A nanobody against a phage DNA ligase

The starting design is a nanobody that sits against the helices and loops of a DNA ligase from an unclassified Caudoviricetes phage. The structures are computed, and every verdict on binding rests on a prediction of the interface, not a measurement.

Target sequence: MAQRTLFSRPSGPKVSKPIKRRPKVQLDREVLELINRRQRQILVHSNLYYRQNVNLITDAQYDRWSHQLYDLIQDHPKEFRKSAWYEAFRTFDGNTGMGLPYTDPWVEGTATHLLKISGGQPT

Starting nanobody: QVQLQESGGGLVQAGGSLRLSCAASGNTSSILVMGWYRQAPGKEREFVAGISSVGTNYADSVKGRFTISRDNAKNTVYLQMNSLKPEDTAVYYCAAVDEDNFKAYWGQGTQVTVSS

Numbering runs sequentially along each chain, with no antibody scheme. The nanobody's CDR3 lies on the target's helices: D100 forms a salt bridge with R37, and F102 rests against R40, Q41, V44, T110 and L114. CDR1 and CDR2 reach the target loop around L56, while framework residues Y37, F47 and W106 gather around the target's I117. Each candidate mutates the template, meaning the best design so far. Mutations always belong to the nanobody, and the residues they contact belong to the target.

1. N57D changes a CDR2 asparagine that hydrogen-bonds to the backbone of S118 and lies against G119. The mutation is predicted to diminish binding sharply, and no reliable pose emerges. Aspartate cannot donate a side-chain hydrogen bond, so it may put a negative charge where the target's backbone needs a donor.

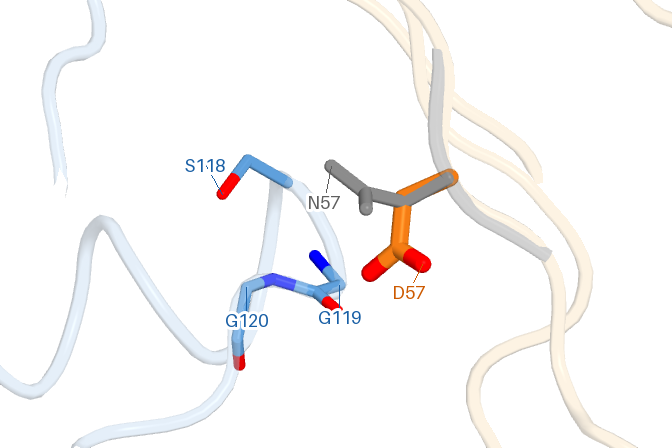
N57D, overlaid on the template's pose near S118, G119 and G120, with the old side chain gray, the new one orange and target residues blue. Here and below, any dashes link polar atoms that lie close in one sampled model; the discussion ignores those that don't recur across predictions.

2. G50S adds a side chain in CDR2, where glycine only grazes S118. Predicted affinity is higher, and this becomes the template. S50 nestles against S118 and hydrogen-bonds to its backbone, which probably outweighs the loss of a bond from the nanobody's S53 to the L56 backbone.

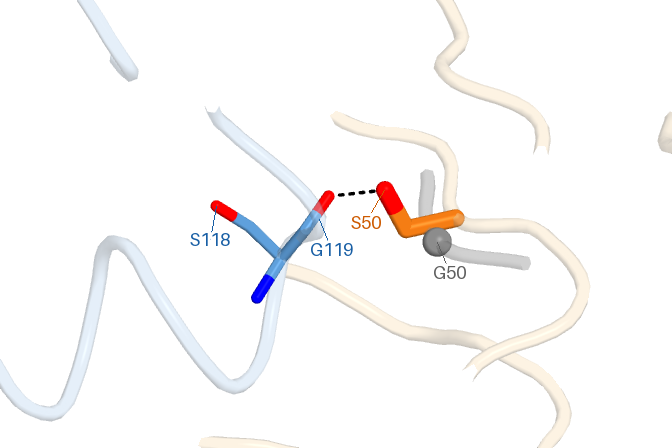
G50S beside the target's S118 and G119.

3. N57D returns with S50 in place, the asparagine still engaging S118 and G119. The candidate is again expected to be a much weaker binder, with no dependable placement. The extra serine bond evidently does not compensate.

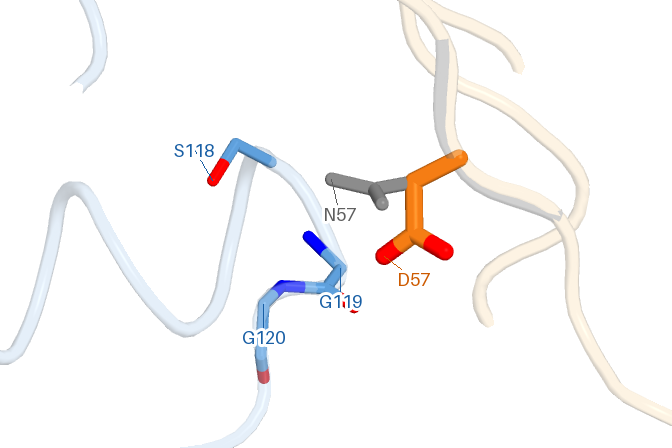
N57D, overlaid on the template's pose near the target's S118, G119 and G120.

4. L32V+S52R+N57S+D100E touches all three CDRs. L32 contacts H45, L56 and L114, S52 brushes L56, N57 bonds to S118, and D100 pairs with R37. Predicted affinity is far lower, and the pose is uncertain. Losing the asparagine is one suspect, but the four effects cannot be separated.

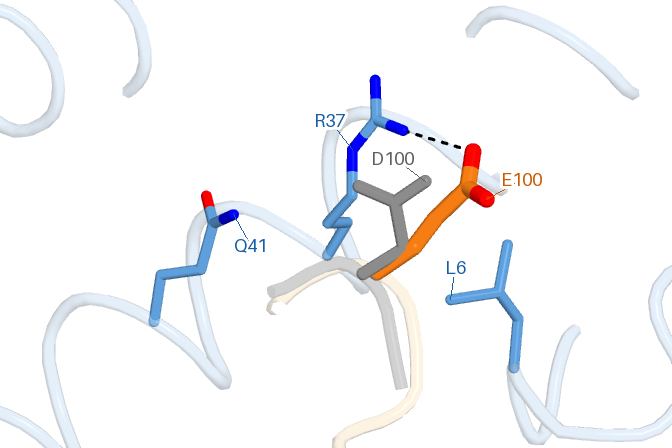
D100E with the target's L6, R37 and Q41.

5. L32A+S50V+S53T+N101A alters the same leucine, the serine bonded to S118, a serine skimming L56 to T58, and an asparagine bonded to R40. The set is predicted to be very harmful, leaving no trustworthy pose. It removes two hydrogen-bonding side chains and much of the leucine, any of which could matter.

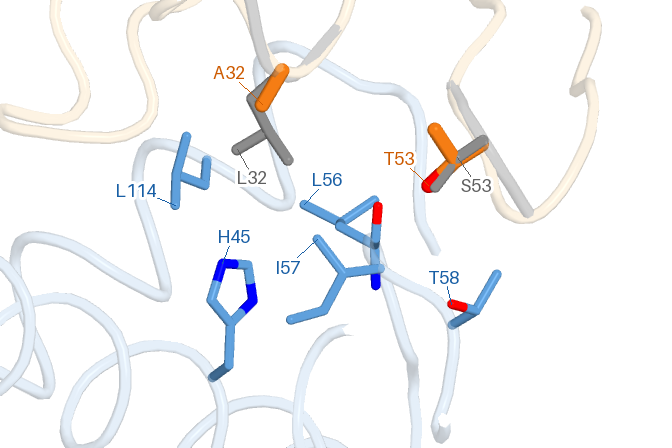
L32A+S53T, overlaid on the template's pose near the target's H45, L56, I57, T58 and L114.

6. V54L+N57H+F102Y+A104N changes V54, which lies along L56 to T58, N57 at the S118 backbone, F102 on the helices, and A104, just within reach of H113 and I117. The modelled interface deteriorates greatly. L54 trades T58 for N55, Y102 adds the target's W106, and N104 bonds to H113. However, H57 lacks the S118 bond and the nanobody's L32 leaves H45, losses that may outweigh the gains.

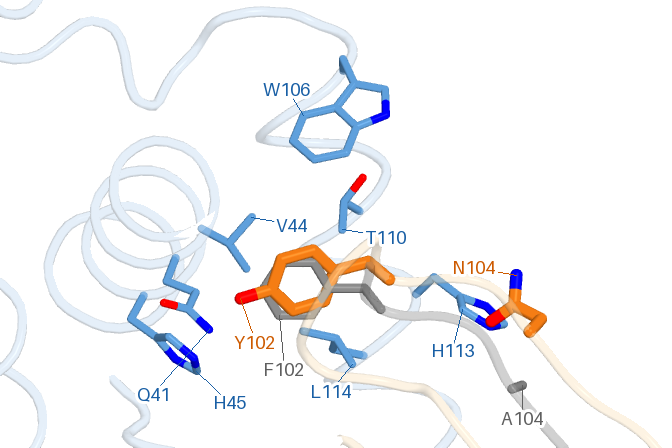
F102Y+A104N with the target's Q41, V44, W106, T110, H113 and L114.

7. D100P replaces the aspartate that pairs with R37 and bonds through its backbone to R40. This is expected to be a weaker binder. Proline keeps the R37 contact and the R40 bond, but the salt bridge goes, as does the neighboring E99's backbone bond to Q41. Lost charge and a stiffer loop are both plausible causes.

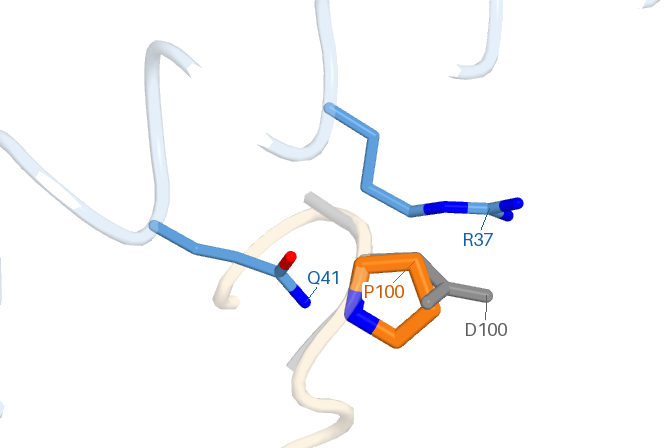
D100P beside the target's R37 and Q41.

8. L32V+S50I+S53G+F102N changes the leucine on H45, L56 and L114, the serines near S118 and L56, and the phenylalanine spanning the helices. Predicted affinity is much lower, with no settled pose. A small polar residue probably covers V44 and L114 poorly, though the other mutations may share the blame.

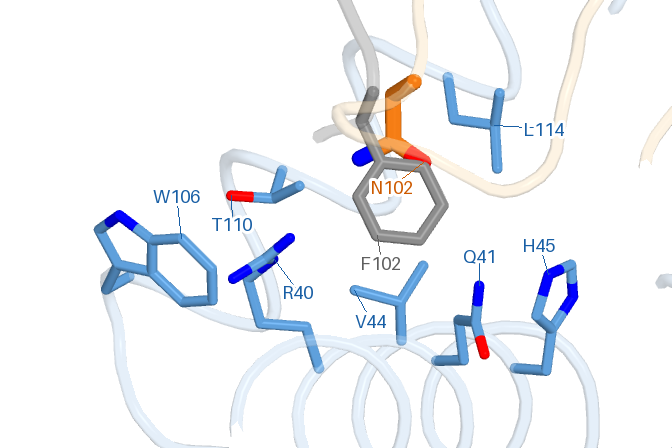
F102N among the target's R40, Q41, V44, T110 and L114.

9. F102L alone swaps the ring touching R40, Q41, V44, T110 and L114 for a branched hydrophobic side chain. It is predicted to diminish binding. Leucine retains only V44 and T110, while the nanobody's L32 loses L114 and its N101 loses the R40 bond. Hydrophobicity seems insufficient without the ring's breadth.

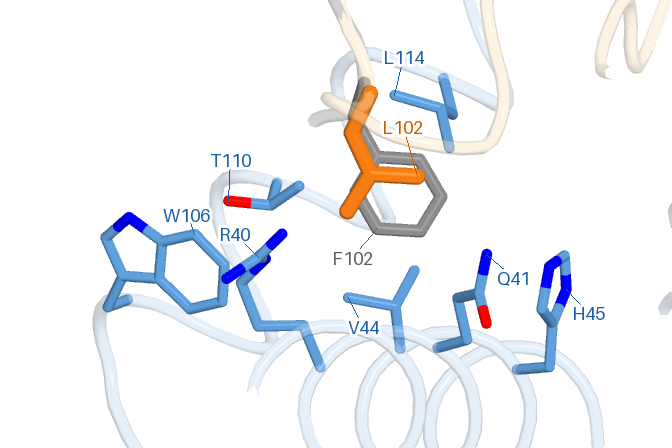
F102L among the target's R40, Q41, V44, T110 and L114.

10. L32T+S52M+F102I+K103E changes the hydrophobic contacts at L32 and F102, along with S52, at the edge of L56, and K103, which has no lasting partner. A much weaker binder is expected, and its position is unresolved. Removing the ring fits the previous result, but is not isolated here.

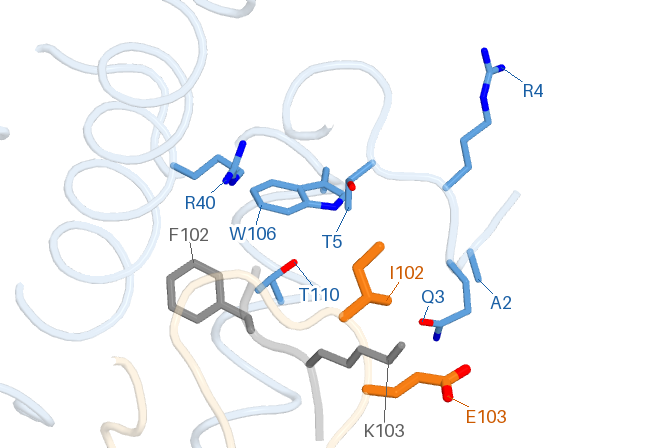
F102I+K103E, overlaid on the template's pose near the target's A2 to T5, R40, W106 and T110.

11. A104S adds a hydroxyl to the CDR3 alanine that lightly touches H113 and I117. It is predicted to boost binding and joins the template. S104 hydrogen-bonds to H113, apparently gaining a polar partner with little added bulk. N104 made such a bond in candidate 6, where other mutations may have masked any benefit.

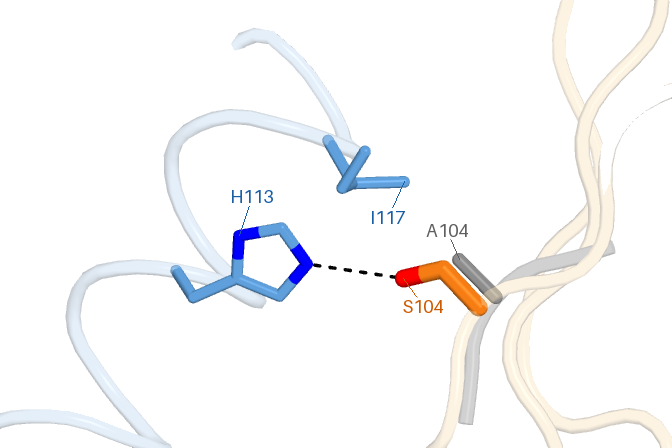
A104S beside the target's H113 and I117.

12. E99F puts an aromatic ring in place of a CDR3 glutamate that rests on W65 and bonds through its backbone to Q41. The modelled interface deteriorates markedly. F99 keeps both contacts and adds none, while the nanobody's F102 loses R40. That small change hardly explains so large a drop.

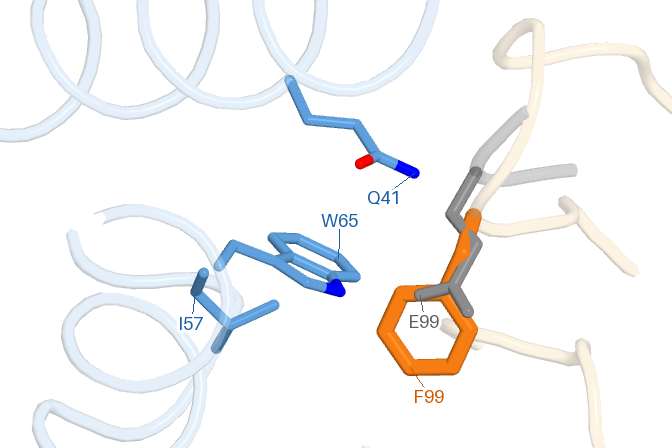
E99F with the target's Q41, I57 and W65.

13. M34V+S50G+V54T+E99F changes M34, which has no regular target contact, S50 at S118, V54 along L56 to T58, and E99 on W65. Predicted affinity is higher, and all four mutations enter the template. T54 adds a hydrogen bond to the N55 backbone, F99 now reaches I57 and L114 as well as W65, and V34 and G50 graze I117. In CDR1, V33 gains L56, L114 and I117 as L32 leaves H45, L56 and L114. This rearrangement may let the ring fit where it did not before, but no single mutation can take the credit.

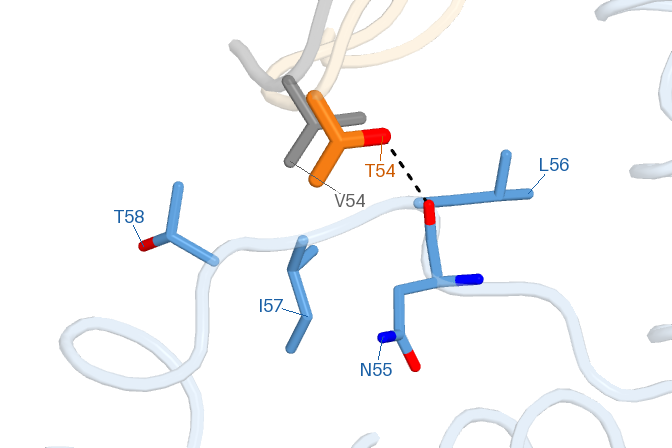
V54T along the target's N55, L56, I57 and T58.

14. T54N+N57L+F102E+S104Q replaces the side chains bonded to N55, S118 and H113, plus the ring on the helices, which now also touches the target's W106. The combination is predicted to diminish binding severely, and yields no credible pose. Leucine cannot make the S118 bond and glutamate brings charge to a largely hydrophobic patch, so several causes are plausible.

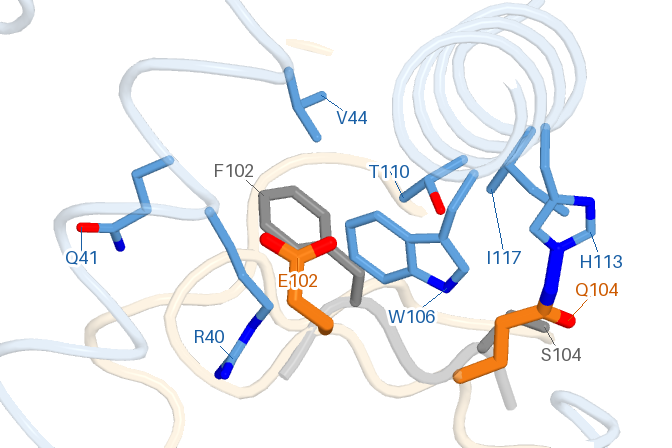
F102E+S104Q with the target's R40, V44, W106, T110, H113 and I117.

15. D100R reverses the charge of a residue that, in this template, touches R37 without a salt bridge and keeps its backbone bond to R40. Predicted affinity is far lower, and the nanobody cannot be placed with confidence. A long positive side chain is probably repelled by the two target arginines.

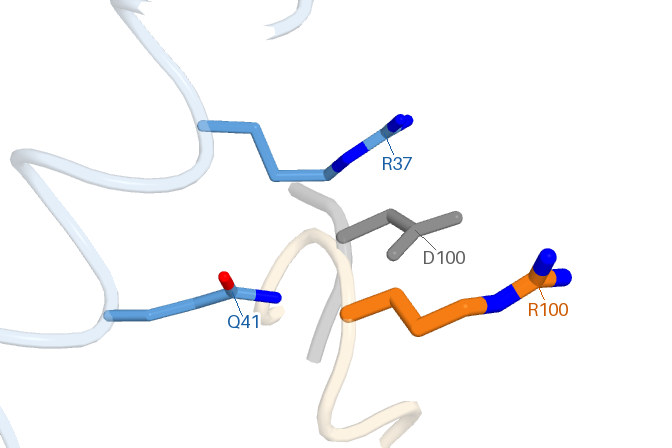
D100R beside the target's R37 and Q41.

16. V34R+S52R+F99L+D100F changes V34 near I117, S52 on L56, F99 against I57, W65 and L114, and D100 at R37. The candidate is expected to be a far weaker binder and has no clear pose. Two bulky arginines near hydrophobic residues could be responsible, as could losing the ring or the acid.

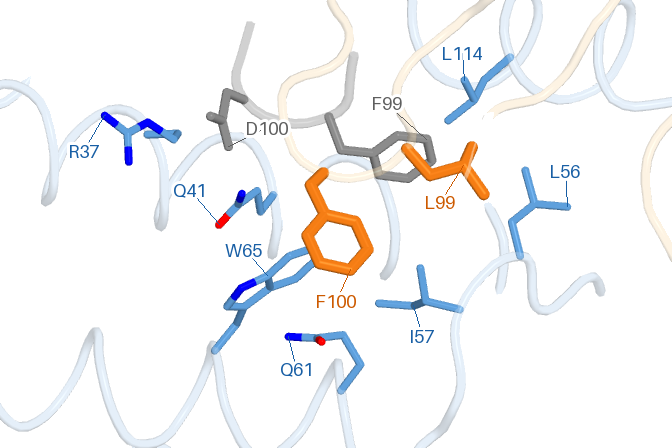
F99L+D100F with the target's R37, Q41, I57, W65 and L114.

17. F102L is repeated on the current template, where the ring spans R40, Q41, V44, W106, T110 and L114 of the target. This time it is predicted to be very harmful, and no convincing pose remains. The rearranged interface may depend even more on the ring.

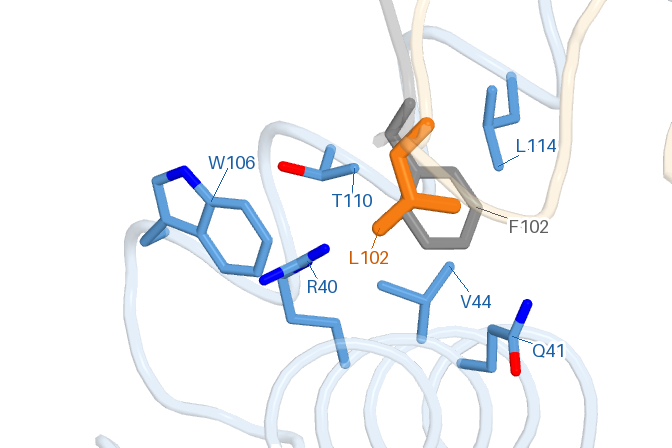
F102L among the target's R40, Q41, V44, W106, T110 and L114.

18. G50K places a long, charged side chain where glycine sits just beside I117 and S118. Predicted affinity is much lower, with the pose left in doubt. Glycine and serine both fit here, which suggests that lysine lacks room.

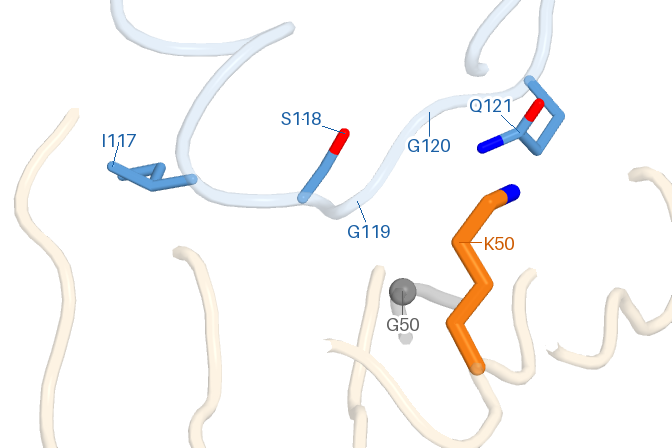
G50K beside the target's I117 to Q121.

The best design overall is candidate 13, which differs from the start by M34V+V54T+E99F+A104S, position 50 having returned to glycine. Its interface is modelled with confidence, and it is expected to be a much stronger binder than the starting nanobody.

Final nanobody: QVQLQESGGGLVQAGGSLRLSCAASGNTSSILVVGWYRQAPGKEREFVAGISSTGTNYADSVKGRFTISRDNAKNTVYLQMNSLKPEDTAVYYCAAVDFDNFKSYWGQGTQVTVSS

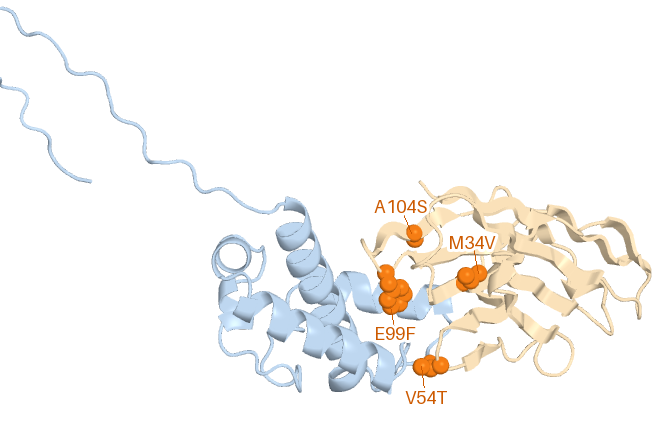
The final complex, with the target pale blue, the nanobody pale orange and side chains that differ from the start as orange spheres.

On this target, the predictions favor a broad aromatic ring at nanobody position 102, covering the helical patch around the target's V44, T110 and L114. They favor asparagine at 57 for the S118 backbone, serine at 104 for H113, and aspartate at 100 beside R37 and R40. Position 50 does best small, as glycine or serine. The nanobody's V33, Y37, V97 and W106 surround the target's I117, although none was varied. Threonine at 54, bonded to the N55 backbone, and phenylalanine at 99, against I57, W65 and L114, are supported only as a package with V34 and G50.

The predictions argue against an acid at 57, proline or a positive charge at 100, a smaller side chain at 102, bulk at 50, and phenylalanine at 99 without its accompanying mutations.